Client: The target is a bacterial XRE family transcriptional regulator: MRGIDKNSIYFDEFAIFTEKLRGKIRQLRKEKKLTQEEMENFELSLRQFQRIESGATINVTLSNLYKISKALNISLSQLLDL

The starting antibody Fv, numbered sequentially along each chain, is: VH: QVQLQESGPGLVKPSETLSLTCTVSGGSGIISSYFWGWIRQPPGKGLEWIGSIYNNEIIHYNPSLKSRVTISVDTSKNQFSLKMNSMTAADTAVYYCARVIIRLSDEYPDTLYKVFDYWGQGTLVTVSS VL: QSALTQPPSVSGAPGQRVAISCTGSSANIGDGFPVHWYQQLPRTAPKLLIYGSNNRASGVPDRFSGSQSGTSASLVITGLQPEDEADYFCQSLDIAIPALVFGTGTKVTVL

Predicted starting complex, target first:
Amino acid sequence: MRGIDKNSIYFDEFAIFTEKLRGKIRQLRKEKKLTQEEMENFELSLRQFQRIESGATINVTLSNLYKISKALNISLSQLLDL
Amino acid sequence: QVQLQESGPGLVKPSETLSLTCTVSGGSGIISSYFWGWIRQPPGKGLEWIGSIYNNEIIHYNPSLKSRVTISVDTSKNQFSLKMNSMTAADTAVYYCARVIIRLSDEYPDTLYKVFDYWGQGTLVTVSS
Amino acid sequence: QSALTQPPSVSGAPGQRVAISCTGSSANIGDGFPVHWYQQLPRTAPKLLIYGSNNRASGVPDRFSGSQSGTSASLVITGLQPEDEADYFCQSLDIAIPALVFGTGTKVTVL
Repeated sequence: MRGIDKNSIYFDEFAIFTEKLRGKIRQLRKEKKLTQEEMENFELSLRQFQRIESGATINVTLSNLYKISKALNISLSQLLDL
Repeated sequence: QVQLQESGPGLVKPSETLSLTCTVSGGSGIISSYFWGWIRQPPGKGLEWIGSIYNNEIIHYNPSLKSRVTISVDTSKNQFSLKMNSMTAADTAVYYCARVIIRLSDEYPDTLYKVFDYWGQGTLVTVSS
Repeated sequence: QSALTQPPSVSGAPGQRVAISCTGSSANIGDGFPVHWYQQLPRTAPKLLIYGSNNRASGVPDRFSGSQSGTSASLVITGLQPEDEADYFCQSLDIAIPALVFGTGTKVTVL
């Protein structure tokens, strides 16, 4: 595997990063009064978005983060400013 | 060996606020290094996750309880706390604190999971007038 | 209405095999989320038994094993012993609620 796996020296810090990211996504979505279902308007399936926002996946692609940034009406750099 | 101990009142009046503290001690009991959780169990019934916290930076709550719950960490005392407002008889339960471990699944690609590896002894909180 | 359902009780004689089911949905076990198991001896706190579907926690005898498939998981105890008499709870993630969710619990009785 080329990504971060359980043996990576970065696993612990990346897991924390992922937890921060999903928390920010949930907070911003709720502030804009968007439902999880409405994320489909930005080409994010309900299941795909629920896995991201629940912290169930370590692998969130750059393209999915871009779509999320569009839904939240912020830049990708602002989204990643954790 | 990590040890967790809940402390707080065993009796709370209806509509009042429950306040519990979990003290973490022993081996790898550095509170700022882990997620910590609160779980409750009504007498003779199942377990309900209340919420989890990492170093006052990341806090997750059960949506069913979120409006009434606050969890916080005091790193200087190696403690974390639970406050629950507007208590009712339905909130009578044993309250547990626990350490949360985040792991990557061996079987399911890219899948993270959370599990509670160390638990406190629990403290019974009764809501009664 | 619990996201994870278990039988209320199972029983067996010493030495027998018992199995405890944990039934969920496509929002939890069915989406590939690992199932964990906790043992709660009488008047004690839960203790981690099985994590990540089939890994035994430290000090847990190999007569305990876990598995999952589809929307269900199973905890199997072989060579049942009197000290195994306890309540057993499964736990996983539900992405629709969302929440960490526990099963309804199963009392194991040793006859």

Consultant: Every structure and outcome here is a prediction, and none rests on measured binding.

Client: The first trial makes two mutations in the heavy chain's CDR-H3, H:I102R and H:D106Q. What happens?

Consultant: Predicted affinity is far lower, and the starting design remains the reference. H:I102 lies against the target's E19, and H:D106 forms a salt bridge with its K6 (unprefixed residues are the target's). Glutamine gives up that charge pairing and arginine may be too long, but the variant has no reliable placement in which to check either idea.

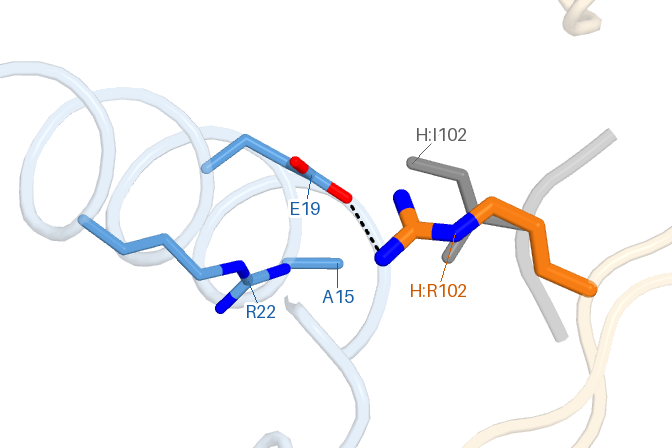
H:I102R near A15, E19 and R22, with the old side chain in gray, the new one in orange and target residues in blue. These views use one predicted model apiece and draw its polar contacts as dashes; the text goes by what most predictions agree on, which may be fewer bonds.

Client: What about H:H60Q, in CDR-H2, with H:R103Q?

Consultant: Predicted affinity is essentially unchanged, so the reference stays. H:H60 hydrogen-bonds to E19 and R22, whereas glutamine only rests against R22. Both side chains at H:103 merely graze the target. Those hydrogen bonds appear dispensable here, unless the other mutation compensates.

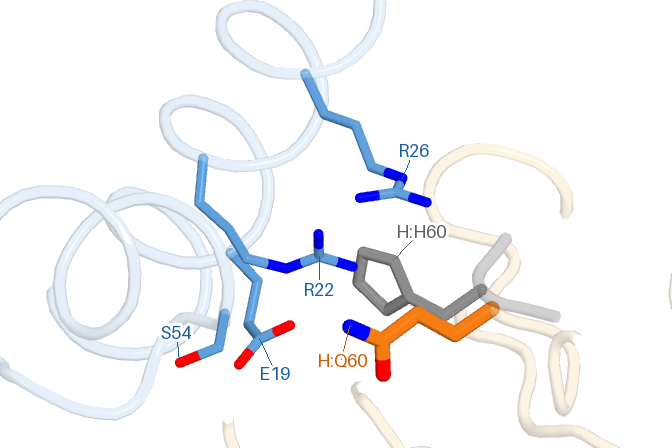
H:H60Q with the target's E19, R22, R26 and S54.

Client: And H:H60Y with H:L104F?

Consultant: The calculation disfavors this pair. Tyrosine keeps both hydrogen bonds and adds packing on E19. H:L104 nestles among D5, K6, F11 and I58, and phenylalanine loses D5. H:I102 also leaves E19, and H:L112 leaves T57, suggesting that the larger rings disturb how CDR-H3 sits.

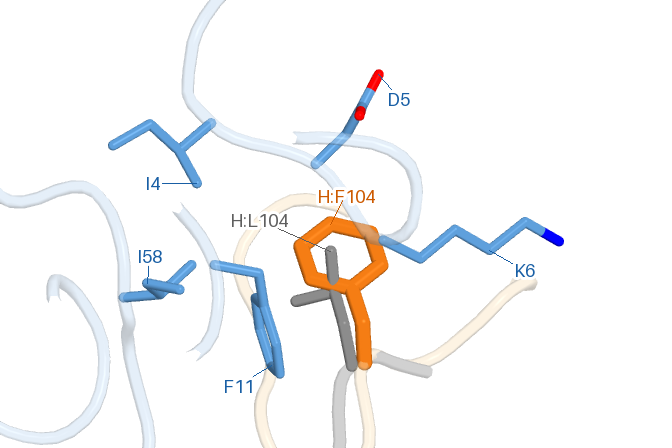
H:L104F among I4, D5, K6, F11 and I58.

Client: How does H:H60N do with H:I102H?

Consultant: Predicted affinity is higher, and this becomes the reference. H:N60 retains only the hydrogen bond to R22. H:H102, however, reaches F11 and A15 as well as E19, and hydrogen-bonds to that glutamate, while H:L112 trades T57 for A15. A polar ring plausibly suits a site that mixes nonpolar groups with a carboxylate, though the two mutations share the credit.

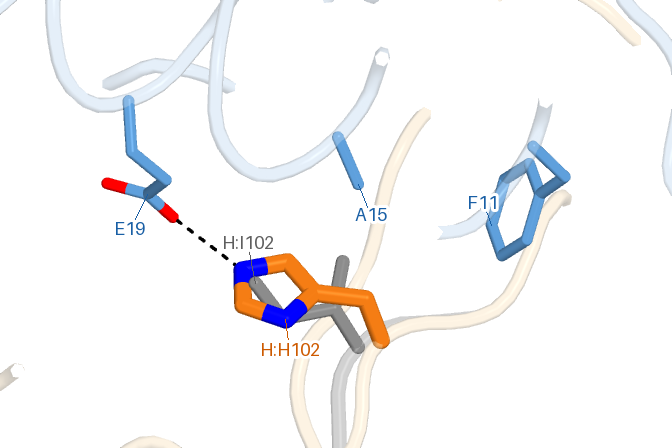
H:I102H beside F11, A15 and E19.

Client: What comes of H:D106Y and H:T111W, both in CDR-H3?

Consultant: Predicted affinity is much lower. Tyrosine replaces the salt bridge to K6 with simple packing. H:T111 hydrogen-bonds to R51, while tryptophan only brushes R51, A56 and T57. H:K114 gains a bond to the G55 backbone, but losing two polar partners for basic target residues probably matters more.

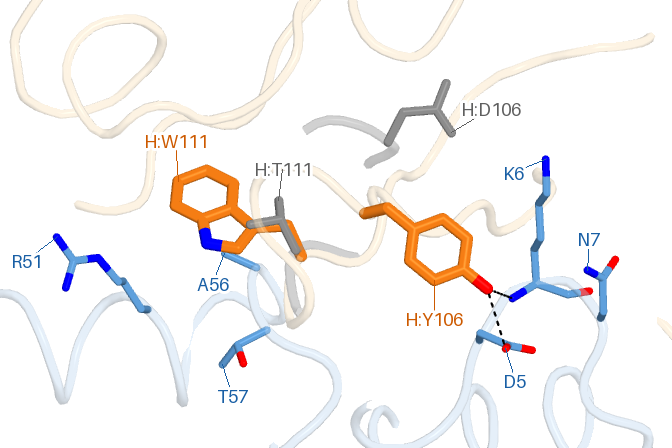
H:D106Y and H:T111W with K6, R51, A56 and T57.

Client: Suppose H:I58T, in CDR-H2, is paired with L:D31S, in the light chain's CDR-L1?

Consultant: That is disfavored by the calculation. H:I58 lies across E19 and K20, and the smaller threonine reaches only E19. L:D31 forms salt bridges with both R47 and R51. Serine offers a hydrogen bond to R47 and a backbone-mediated one to R51, likely a poor substitute for a negative charge between two arginines.

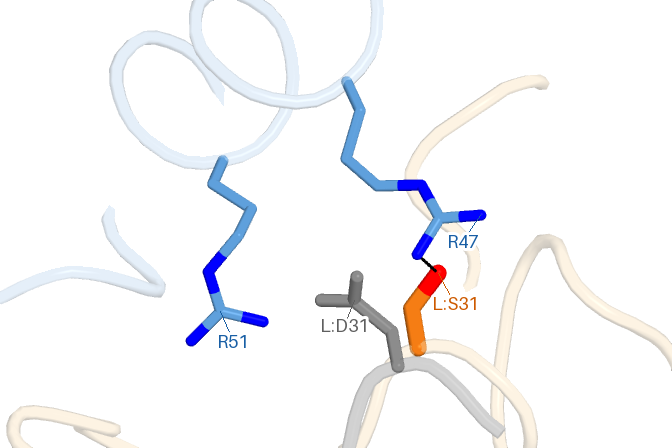
L:D31S next to R47 and R51.

Client: And H:H102R with L:D31Y?

Consultant: Much lower predicted affinity, with no dependable model of the complex. The mutations remove the histidine that fits against F11, A15 and E19 and the aspartate that pairs with R47 and R51. Both variants with H:R102 lack a trustworthy pose, which casts suspicion on it, although each also loses an aspartate.

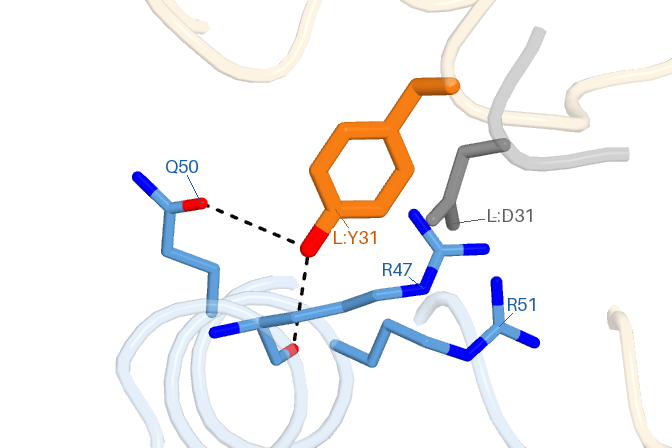
L:D31Y with R47, Q50 and R51.

Client: What does H:H102I do alongside H:L104A?

Consultant: The calculation rates it about level with the reference, which stays. Isoleucine loses the hydrogen bond to E19 and only skims the histidine's site. Alanine keeps K6 and F11 but gives up D5 and I58, and H:L112 shifts from A15 back to T57. The contacts don't explain why these losses cost so little, and they caution against calling H:H102 or H:L104 essential.

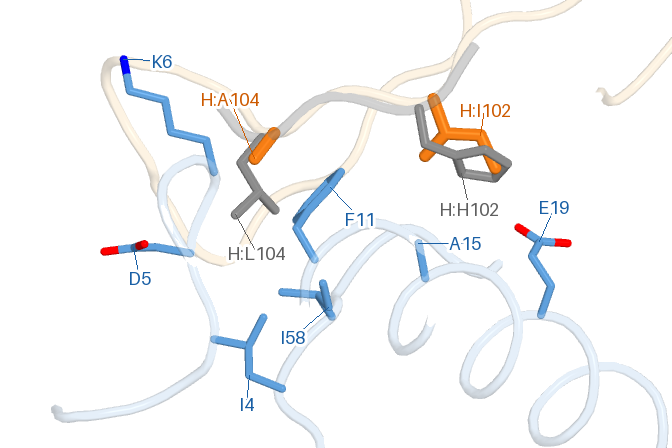
H:L104A and H:H102I with D5, K6, F11, A15, E19 and I58.

Client: How about H:D110S, in CDR-H3, with L:I95Y, in CDR-L3?

Consultant: The calculation strongly disfavors them. Serine preserves the backbone-to-backbone hydrogen bond with I58 but loses the aspartate's bonding and packing with N59, perhaps because it is too short. L:I95 touches Q50, and tyrosine spreads onto R47 and R51 too. Meanwhile, H:H102 and H:L112 both lose A15.

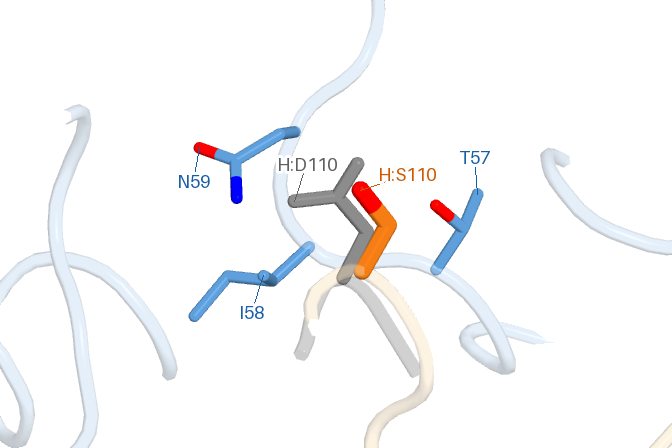
H:D110S beside T57, I58 and N59.

Client: And L:I95Y with H:E57Y, in CDR-H2?

Consultant: Predicted affinity is again far lower. H:Y57 exchanges a salt bridge with K20 for packing on I16 and K20 and a backbone-mediated hydrogen bond. L:Y95 covers the same three residues as before, H:H102 and H:L112 again lose A15, and H:H102 also loses F11. The repetition hints that a ring at L:95 displaces CDR-H3, though neither trial tests it alone.

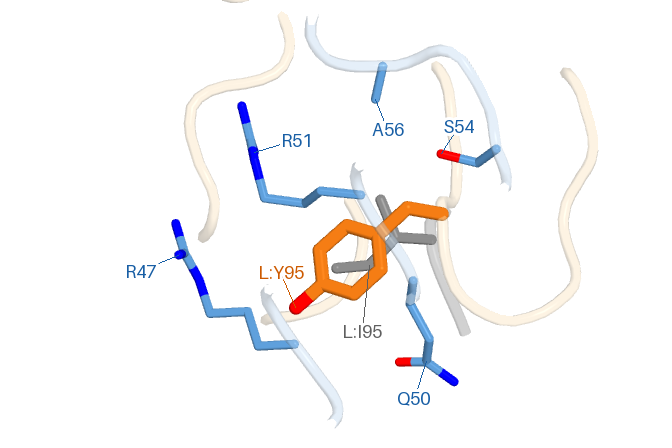
L:I95Y with R47, Q50, R51, S54 and A56.

Client: What is the outcome for H:R103T with L:D31W?

Consultant: Predicted affinity is lower. H:103 hardly reaches F11 either way. Tryptophan lies against R47, Q50 and R51 and hydrogen-bonds to the first two, but both salt bridges disappear. Since H:103 contributes so little contact, the missing charge is the likelier cause, despite the extra surface covered.

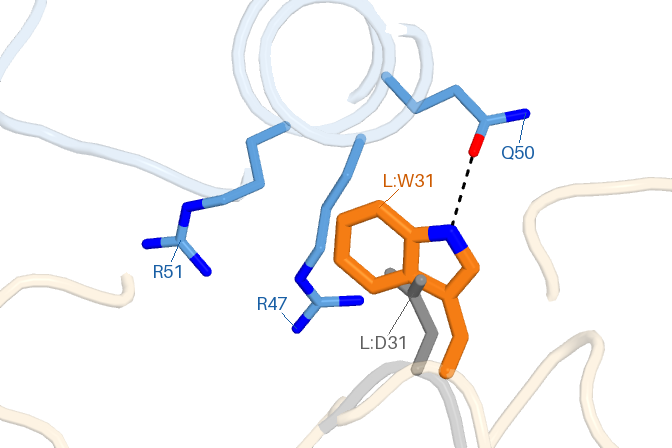
L:D31W near R47, Q50 and R51, with the old binder superimposed on the new pose.

Client: And H:Y54K, in CDR-H2, with H:L104N?

Consultant: This is heavily disfavored, and the calculation finds no convincing binding arrangement. In the reference, H:Y54 covers I16, and H:L104 contacts F11 and I58 along with D5 and K6. Putting charged or polar groups against two largely nonpolar spots may be the trouble. The earlier alanine at H:104 suggests that lost bulk there would not alone explain it.

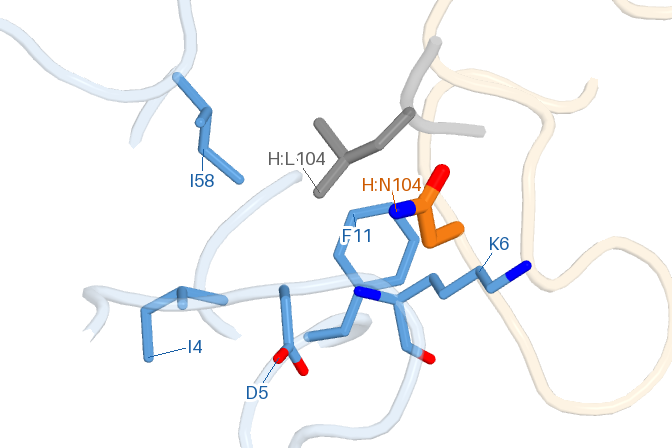
H:L104N near I4, D5, K6, F11 and I58, with the variant superimposed on the earlier design's pose.

Client: What happens with H:D110N and H:K114R, both in CDR-H3?

Consultant: Predicted affinity is much higher, making this the new reference. Asparagine keeps the aspartate's contacts with I58 and N59 and adds a hydrogen bond to the N59 backbone, plausibly because its amide can donate as well as accept. Arginine preserves the lysine's salt bridge with E19 while also resting on G55 and bonding to its backbone, and the close approach to positively charged R22 disappears. L:I95 gains R51, and L:P98 gains S54. How the improvement divides between the mutations is unknown.

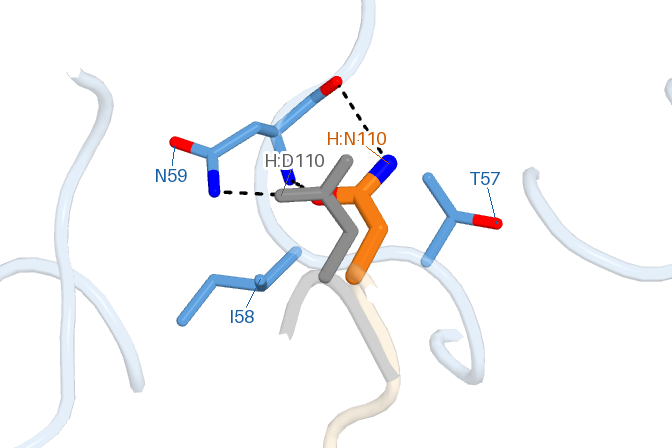
H:D110N beside T57, I58 and N59.

Client: What if H:H102I and H:R114K restore the starting residues there?

Consultant: The result is far lower predicted affinity. Isoleucine loses the hydrogen bond to E19 and the packing on A15 and E19. Lysine still pairs with E19, but leaves G55 and sits near R22. H:L112 also loses A15 and T18. Because H:H102I was tolerated with H:L104A, losing the arginine looks the likelier cause, though the backgrounds differ.

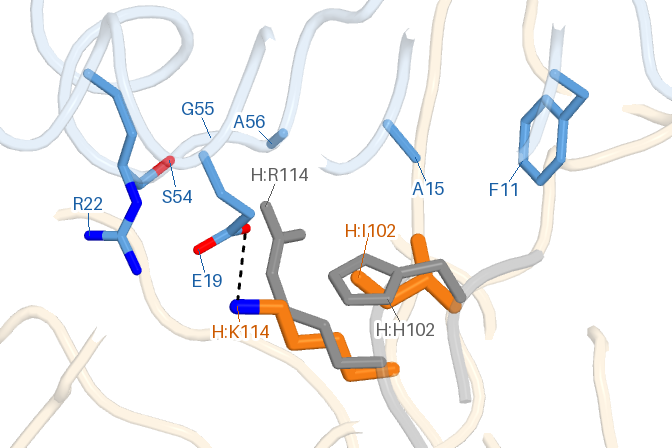
H:R114K and H:H102I with F11, A15, E19, R22 and G55.

Client: How does H:N60H fare with L:F33L, in CDR-L1?

Consultant: The calculation favors it, and it takes over as the reference. H:N60 hydrogen-bonds to E19 and R22 in this background; histidine does too, while packing on both and bonding to the E19 backbone. Leucine gives up the phenylalanine's packing on A56, yet L:D31 gains packing on R47 and a backbone-mediated bond to R51. The improvement could come from either site, and arrives even though H:R114 now lies near R22.

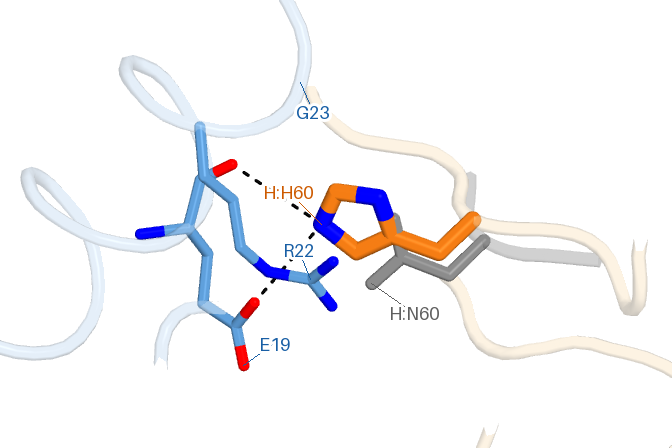
H:N60H with E19, R22 and G23.

Client: And H:H60Y with H:R103Y?

Consultant: Predicted affinity is lower. H:Y60 reaches G23 and bonds to the backbones of E19 and G23, but loses the histidine's side-chain bonds with E19 and R22. H:Y103 settles against K6, where the arginine only grazed F11, and L:A96 loses its backbone hydrogen bond to Q36. Both variants with H:Y60 are disfavored, although the earlier one kept its bonds, so bulk is the more consistent suspect.

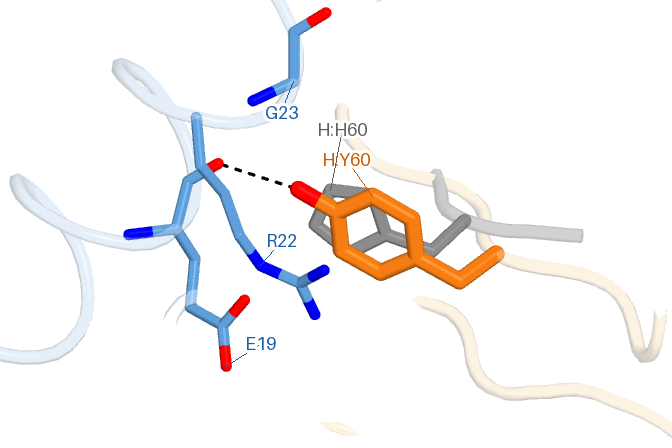
H:H60Y with E19, R22 and G23.

Client: What about H:E57S with H:T111L?

Consultant: These are strongly disfavored by the calculation. Serine scarcely reaches K20, losing the glutamate's salt bridge and packing. Leucine cannot replace the threonine's hydrogen bond to R51, and L:I95 loses R51 as well. Once more, two basic target residues lose polar partners, which probably explains the drop.

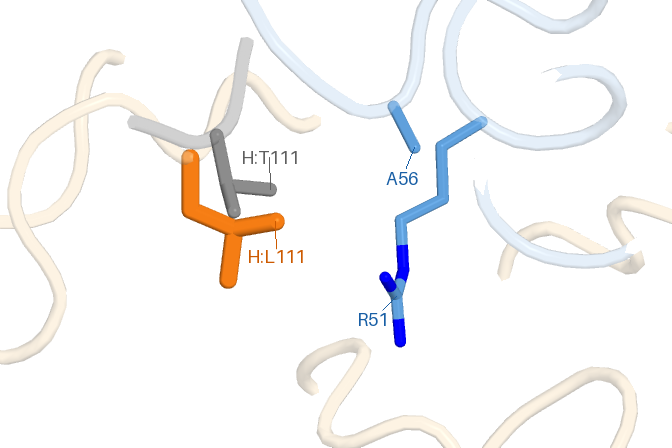
H:T111L near R51 and A56.

Client: Which design is best overall?

Consultant: The one carrying H:I102H, H:D110N, H:K114R and L:F33L, with H:60 back at its original histidine. Its predicted affinity is far higher than the starting design's, and its interface is modelled with confidence: VH: QVQLQESGPGLVKPSETLSLTCTVSGGSGIISSYFWGWIRQPPGKGLEWIGSIYNNEIIHYNPSLKSRVTISVDTSKNQFSLKMNSMTAADTAVYYCARVIHRLSDEYPNTLYRVFDYWGQGTLVTVSS VL: QSALTQPPSVSGAPGQRVAISCTGSSANIGDGLPVHWYQQLPRTAPKLLIYGSNNRASGVPDRFSGSQSGTSASLVITGLQPEDEADYFCQSLDIAIPALVFGTGTKVTVL

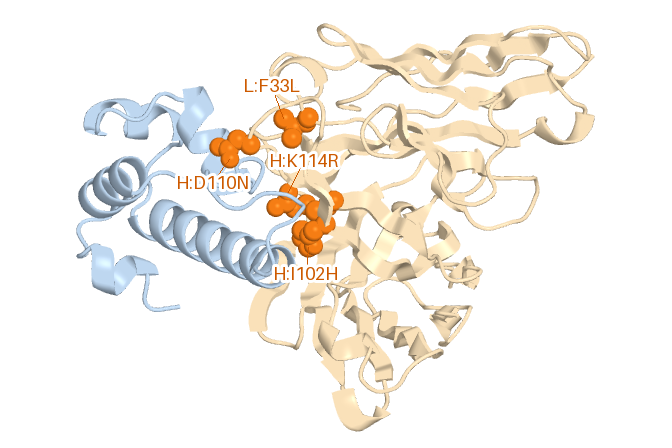
The final complex, with the target in pale blue, the binder in pale orange and side chains that differ from the start as orange spheres.

Client: So what does this target want from a binder?

Consultant: With the caveat that every mutation came in a pair, the predictions favor polar partners for its basic residues: acidic H:E57 for K20, H:D106 for K6 and L:D31 for R47 and R51, plus the small hydroxyl side chain of H:T111 for R51. Every variant that replaces one of these is disfavored.

Around E19, they favor histidines at H:60 and H:102, though both positions allow some substitution, and H:R114, which spans E19 and the G55 backbone. H:N110 and H:L112 hold the loop from A56 to N59 through backbone hydrogen bonds, with the asparagine's amide engaging N59. Hydrophobic side chains suit the rest: H:F35 and H:Y54 on I16, H:I58 along E19 and K20, and H:L104 and H:L112 on F11 and I58. H:103 makes little contact, and L:33 appears not to need a ring.

The predictions argue against arginine at H:102, charged or polar replacements at H:54 and H:104 together, and large aromatics at H:60, H:111, L:31 or L:95. Above all, they disfavor variants that trade a salt bridge for more packing.